The target is an ASCH domain-containing protein from the Parcubacteria group, possibly just one domain of it.

Target sequence: MNTHTLHLNSSPFNKILDGLKTIESRLNDEKRRGFSVGDQLIFINRENGAEIQSTIIALHHFPSFTNLFFNLPNEKFGGESFEVLLQEINQFYSSEDEKCWGVVGIEFKINSHSI

Starting nanobody (VHH), numbered sequentially: QVQLVESGGGLVRTGGSLRLSCAASGSIYSKLRIKWYRQAPGLQREWIATISVTGRVEYASSVEGRFTGSRENEETVYLYLNNLEPEDTAVYYCEVIDLTEQEFYWGQGTQVTVSS

Structure prediction before any mutation:
């Protein structure tokens, strides 16, 4: 069991906190290739340092974000439509990036909170 | 926190040359794509070049053949501005796209002034 961290801006972070977002989509780069089901995934709010502890419950590999968003429930990405999800992700990644690395949907479950 | 530093602007005569640089400190695993934009007074920001993580460069037609982008390393790129004309006067910005962290950063810009 390994522990990984991902930094997020407040908007996607709050969507996770609110339960609207249970899949994070990323390029399947070297960092993501080290992820395994059962690993701990800590989300860190880039703006204020707040943390959410979660467990990776599935890793969904696809050749492109189009395939990923077509094959997974779009509401799990934070409630945006297919078209908006593609538009948002294409601000970061090109077709060339997707061809080089592929993409991954990281499905997680927030751990029981302890204060 | 990514630190982003643009430099290399200045005053140059028509026909002159400048080298702009964009240096962005990310994580050691970061894959960075860098875009150059410029904004002249009273005009909208204009995309001028994209330097991919592999070093491939695309150019806006307005600068193709005169400007050359290159990647020094994972964190640093250059934009060589040749045969400068007064209409090239603008603030030049780099935008860094961190593919690994899925994040954008903008610099504060570097002024390029081309005198006749």
């Amino acid at each position: 069991m390994n522990t990984h961290t991902l930094h997020l801006n407040s908007s996607p972070f709050n969507k996770i906190l609110d339960g609207l977002k249970t899949i994070e989509s990323r390029l399947n780069d070297e960092k993501r290739r080290g992820f395994s089901v059962g690993d701990q995934l800590i989300f860190i709010n880039r703006e204020n340092g707040a943390e959410i502890q979660s467990t990776i419950i599935a890793l969904h590999h696809f050749p492109s974000f189009t395939n990923l968003f077509f094959n997974l429930p779009n509401e799990k990405f934070g409630g945006e439509s297919f078209e908006v999800l593609l538009q948002e992700i294409n601000q970061f990644y090109s077709s060339e990036d997707e061809k080089c690395w592929g993409v991954v949907g990281i499905e997680f479950k927030i751990n029981s909170h302890s204060i | 926190q990514v630190q982003l530093v643009e430099s290399g602007g200045g005053l140059v005569r028509t026909g002159g040359s400048l080298r702009l640089s964009c240096a962005a400190s990310g994580s050691i695993y970061s894959k960075l794509r860098i875009k150059w934009y410029r904004q002249a007074p009273g005009l909208q920001r204009e995309w001028i070049a994209t330097i991919s993580v592999t070093g491939r460069v695309e150019y806006a037609s307005s600068v193709e053949g005169r400007f050359t982008g290159s990647r020094e390393n994972e964190e640093t790129v250059y934009l060589y501005l040749n045969n400068l004309e007064p209409e090239d006067t603008a603030v030049y910005y780099c935008e860094v796209i961190d593919l690994t962290e899925q994040e954008f950063y903008w610099g504060q810009g570097t002024q390029v002034t081309v005198s006749s």

All structures and binding changes here are computational predictions, with no measurement to confirm them.

## Variant 1: R33K+E101M

The binder's Arg33, in CDR1, hydrogen-bonds to the backbone of target Phe92 and forms a salt bridge with target Asp97. Its Glu101, in CDR3, pairs with target Lys31. R33K+E101M on the target: probable impairment, and a large one. The model cannot place this variant reliably. Methionine removes a charge pair and lysine shortens the reach at position 33, but their effects can't be separated here.

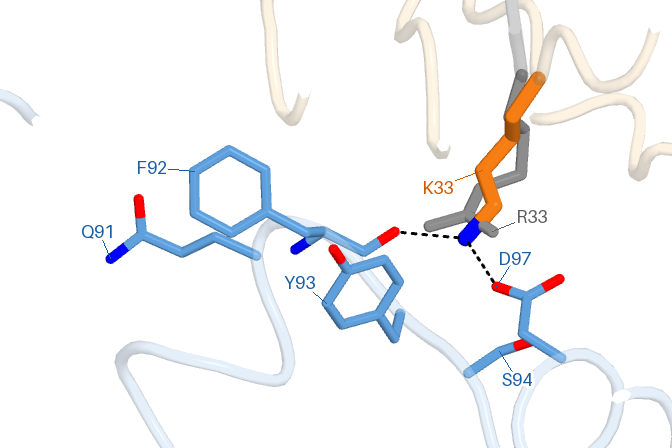
R33K beside target Phe92 and Asp97, with the old side chain gray, the new one orange and target residues blue. Here and below, any dashes link polar atoms that lie close in one sampled model; a bond that most other predictions lack is treated as absent in the text.

## Variant 2: T54V

Thr54, in the binder's CDR2, only grazes target Glu96. Model output for T54V: essentially unaltered binding. Valine makes the same glancing contact, so the hydroxyl probably contributes little. The starting design remains the running best.

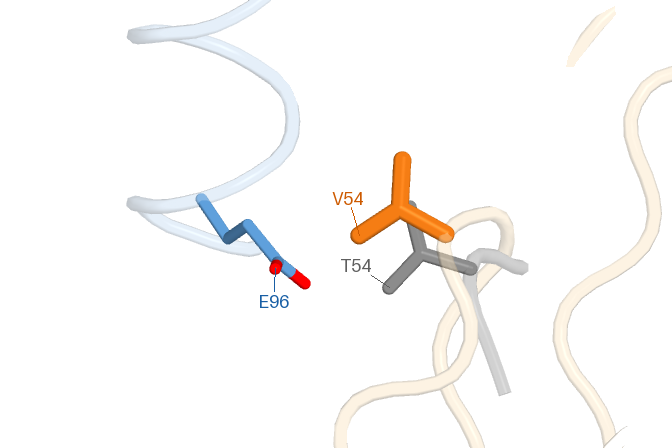
T54V near target Glu96.

## Variant 3: I97S

The binder's Ile97, in CDR3, rests against target Phe92. The predicted affinity of the I97S variant, set against the running best, comes out far behind. No dependable binding geometry emerges. A small, polar serine is presumably a poor substitute for a branched hydrocarbon covering an aromatic ring.

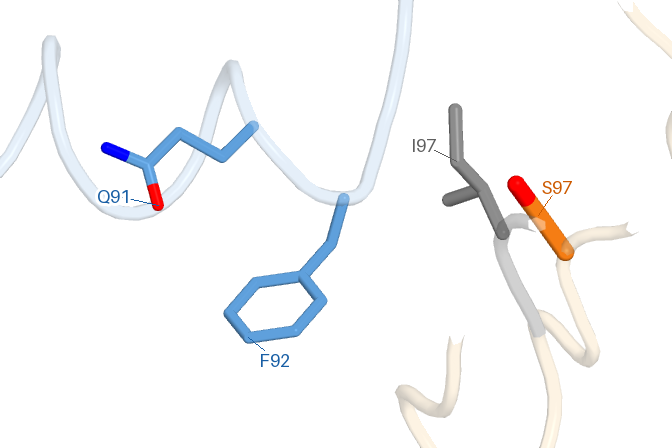
I97S with target Gln91 and Phe92.

## Variant 4: R56K

Arg56, in the binder's CDR2, forms a salt bridge with target Glu96. R56K on the target: probably a wash. Lysine keeps the bridge, suggesting that either positive side chain will serve. The change is not kept.

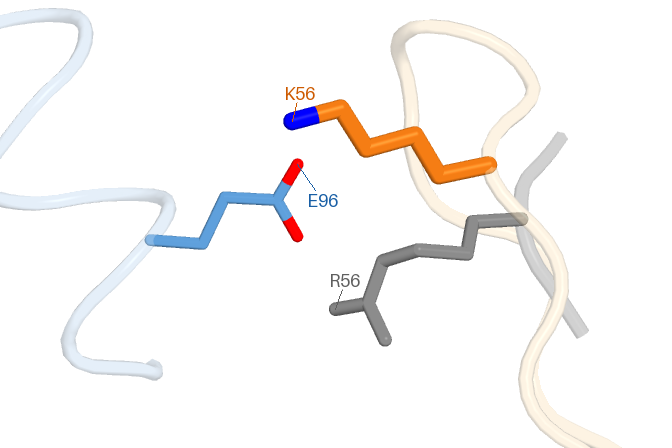
R56K opposite target Glu96.

## Variant 5: L99R

The binder's Leu99, in CDR3, nestles against target Leu27 and Tyr93, and its backbone hydrogen-bonds to that tyrosine. Model output for L99R: impaired binding. The docking becomes uncertain, plausibly because a long, charged side chain is awkward to fit among these largely nonpolar neighbors.

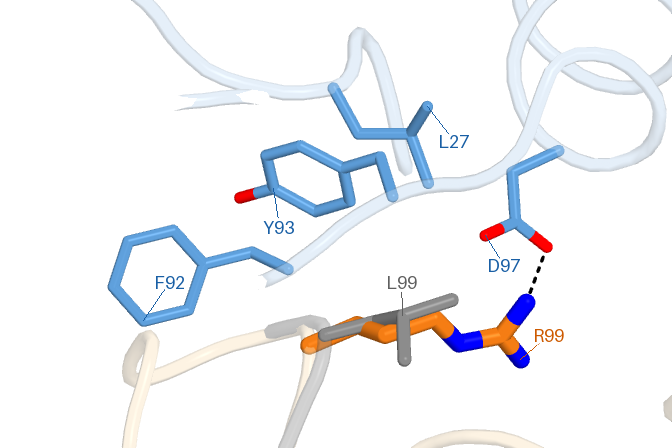
L99R among target Leu27, Phe92, Tyr93 and Asp97.

## Variant 6: L99V

Here the same leucine, lying against target Leu27 and Tyr93, becomes valine. In the prediction, the affinity of L99V falls behind the running best. Again the model settles on no clear arrangement. Being hydrophobic is apparently not enough, and the shorter valine may fail to fill the space.

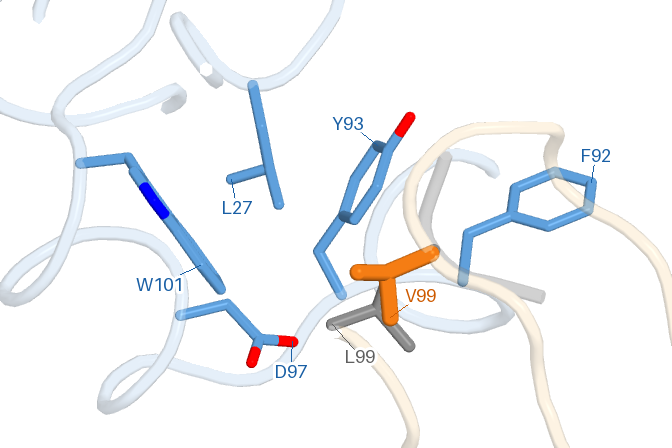
L99V with target Leu27, Phe92, Tyr93 and Trp101.

## Variant 7: F104I

The binder's Phe104, in CDR3, lies against target Gln91 and Phe92. F104I on the target: probable improvement. Isoleucine touches the same residues, so an aromatic ring seems unnecessary. The branched side chain may fit more comfortably, though the contacts alone don't explain the gain. This variant becomes the running best.

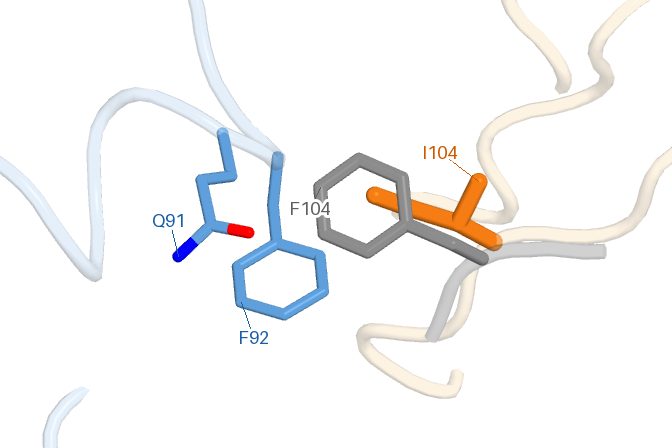
F104I against target Gln91 and Phe92.

## Variant 8: R56K with Ile104 in place

In the running best, binder Arg56 still pairs with target Glu96. Model output for R56K on this background: about the same binding. This time lysine only brushes Glu96, and a backbone hydrogen bond between binder Gln102 and target Arg46 also disappears. Neither interaction looks decisive, and Arg56 stays.

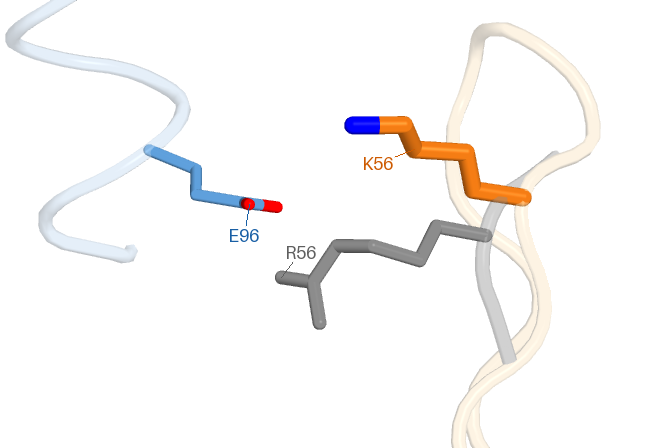
R56K beside target Glu96.

## Variant 9: S52P

Ser52, in the binder's CDR2, has no consistent contact with the target. The computed affinity of the S52P variant comes out even with the running best. Proline makes no lasting contact either, and the bridge from binder Arg56 to target Glu96 is lost, another hint that it is dispensable. Proline is not carried forward.

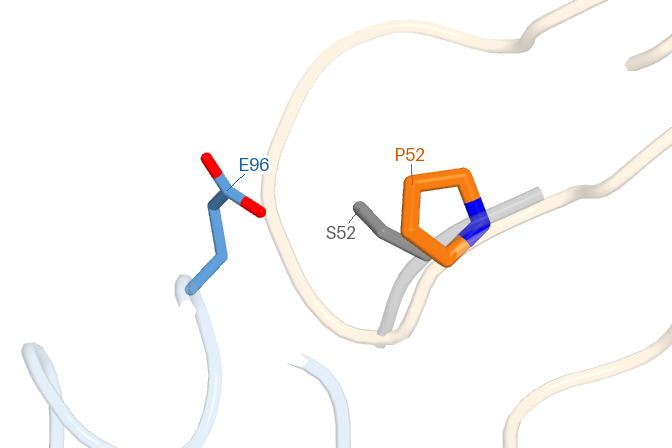
S52P near target Glu96.

## Variant 10: R33E

This change reverses the charge of binder Arg33, partner to target Asp97 and the Phe92 backbone. R33E on the target: probable severe impairment. The model finds no convincing complex. Glutamate would be expected to repel Asp97, and it cannot donate a hydrogen bond to a backbone carbonyl.

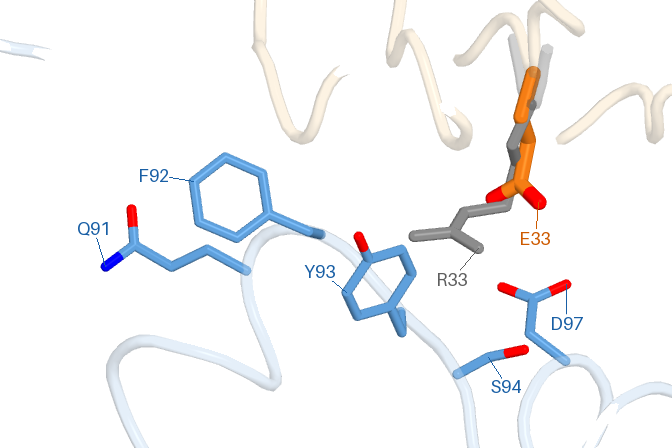
R33E facing target Phe92, Ser94 and Asp97.

## Variant 11: S52Y

Binder Ser52, with no regular partner on the target, becomes tyrosine. Model output for S52Y: impaired binding. The ring does reach target Glu96 and lies against it, so an added contact is no guarantee of a gain. Tyrosine may be too bulky here, but the contacts don't establish that.

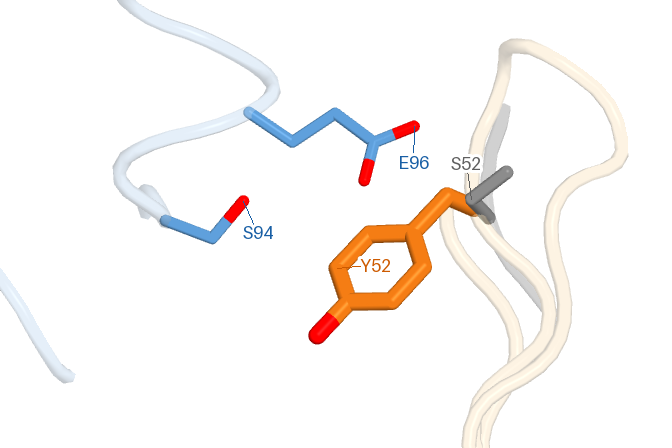
S52Y with target Ser94 and Glu96.

## Variant 12: R33V+L99Y

Binder Arg33 engages target Asp97 and the Phe92 backbone, while binder Leu99 touches target Leu27, Tyr93 and, in the running best, Asp97. The modelled affinity of R33V+L99Y comes out far behind. Its placement on the target is unresolved. Valine cannot make arginine's polar interactions, and tyrosine may crowd the leucine site. Either or both could be responsible.

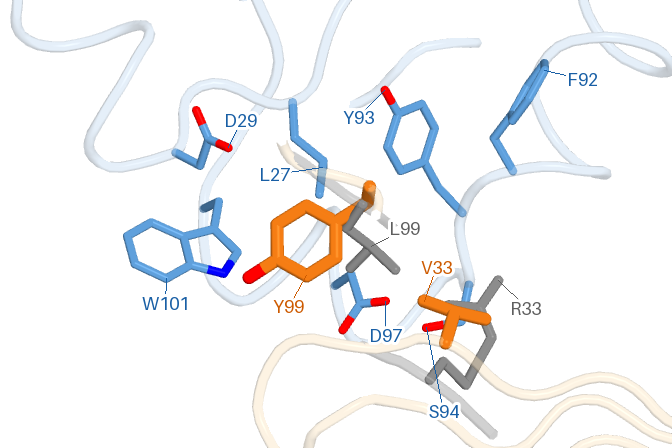
R33V+L99Y amid target Leu27, Phe92, Tyr93 and Asp97.

## Variant 13: T100M+E101I

In CDR3, binder Thr100 hydrogen-bonds to target Asp29, leans on target Lys31 and makes a backbone hydrogen bond to target Arg32. Binder Glu101 pairs with that lysine, and its backbone bonds to target Arg46. T100M+E101I on the target: probably a major impairment. No trustworthy docking results. Losing both a hydroxyl and a negative charge likely suits this charged patch badly, although neither change is tested alone.

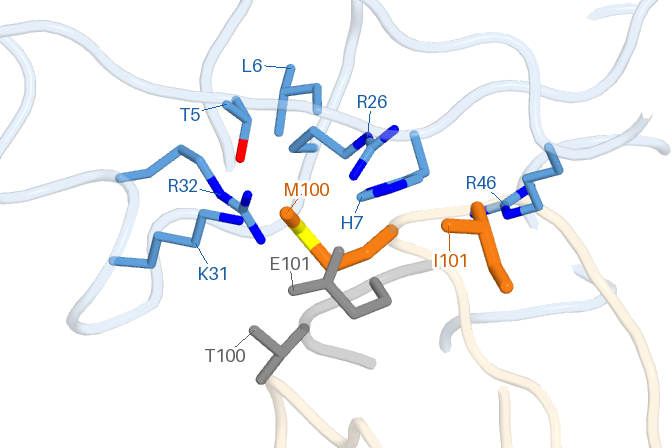
T100M+E101I laid onto the earlier design's pose, with target Arg26, Lys31, Arg32 and Arg46.

## Variant 14: K31M

The binder's own Lys31, in CDR1, makes only faint contact with target Glu30. Model output for K31M: improved binding. Methionine settles against target Asp29 and Trp101. Its flexible, uncharged side chain is a good match for an indole ring, and that packing probably outweighs a marginal contact with an acid. K31M joins F104I in the running best.

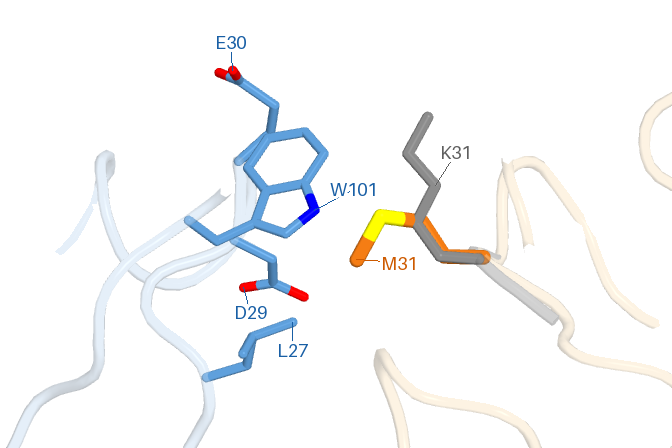
K31M among target Asp29, Glu30 and Trp101.

## Variant 15: R33K+S52H

Binder Arg33 now hydrogen-bonds to target Ser94 as well as engaging Asp97 and the Phe92 backbone. Binder Ser52 still lacks a stable contact. The predicted affinity of R33K+S52H comes out ahead of the running best, and both changes are kept.

Lysine gives up Ser94 but retains the salt bridge and the bond to the Phe92 backbone. Histidine lies against target Glu96, where its smaller ring may fit better than tyrosine's. Neither change can take the credit alone. Since lysine is workable here, suspicion for variant 1 shifts toward E101M, although the background differs.

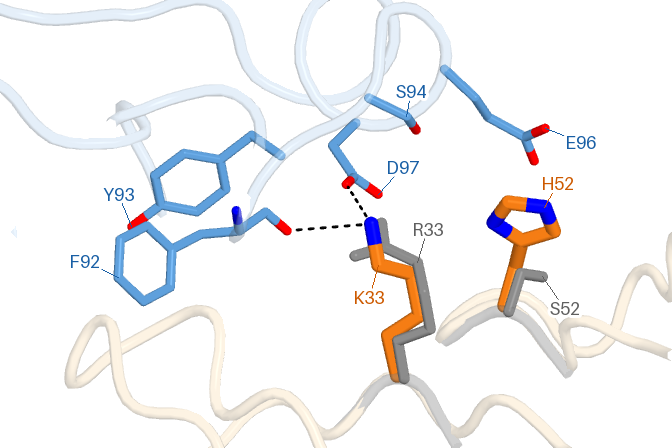
R33K+S52H with target Phe92, Ser94, Glu96 and Asp97.

## Variant 16: M31S+H52S

Binder Met31 contacts target Asp29 and Trp101, and binder His52 contacts target Glu96. M31S+H52S on the target: probable impairment, by a wide margin. Ser31 holds no consistent contact and Ser52 just skims Glu96. The serines are likely too short to preserve the packing, though how the loss divides between them is unknown. Both are discarded.

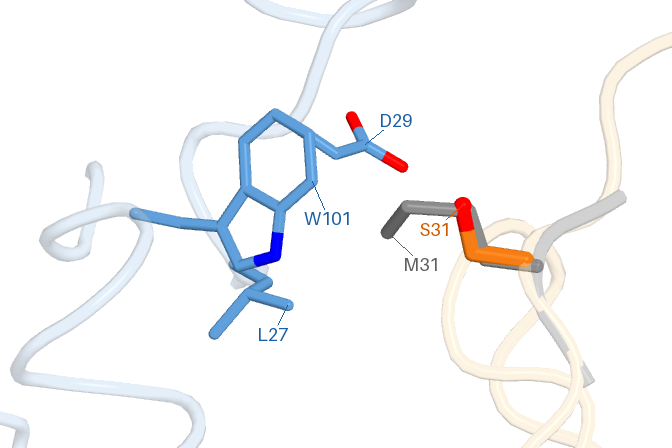
M31S near target Leu27, Asp29 and Trp101.

## The resulting design

The best design overall is variant 15, carrying K31M+R33K+S52H+F104I. Its interface is modelled with confidence, and it is predicted to bind far better than the starting nanobody.

Final sequence: QVQLVESGGGLVRTGGSLRLSCAASGSIYSMLKIKWYRQAPGLQREWIATIHVTGRVEYASSVEGRFTGSRENEETVYLYLNNLEPEDTAVYYCEVIDLTEQEIYWGQGTQVTVSS

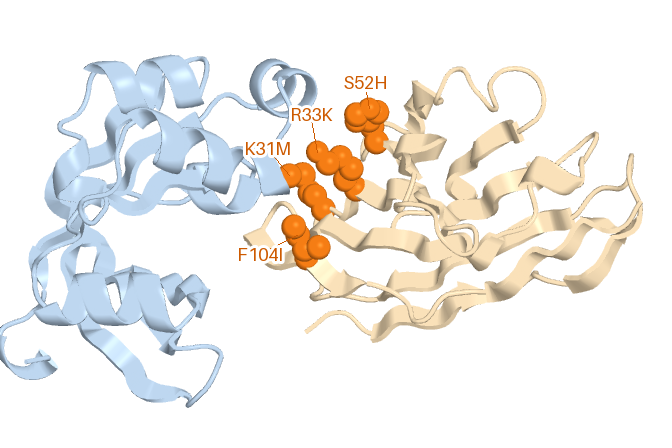
The whole final complex, with the target pale blue, the binder pale orange and side chains that differ from the start as orange spheres.

## What this target wants

The predictions favor well-fitted hydrophobic side chains around target Leu27, Phe92 and Tyr93. In the binder, that means isoleucine at 97, leucine at 99 and isoleucine over phenylalanine at 104. Binder Met31 and Val53 add packing against target Trp101.

They also favor a positive hydrogen-bond donor, arginine or lysine, at binder position 33, facing target Asp97 and the Phe92 backbone. Binder Thr100 and Glu101 look worth keeping polar and acidic, respectively, for target Asp29 and Lys31, though that evidence comes from combined changes. Binder Gln102 contacts target Ser25, Arg26, Phe92 and Tyr93, and binder Glu103 pairs with target Arg46, but neither is varied.

Near target Glu96 the model is more forgiving, accepting valine at binder position 54, lysine at 56 and proline at 52. Histidine at 52 is favored in combination with Lys33. Binder Glu58 sits close to the like-charged Glu96, a possible liability that remains untested.

The predictions argue against an acid at binder position 33, serine at 97, arginine or valine at 99, tyrosine at 52, and shrinking 31 and 52 to serine together.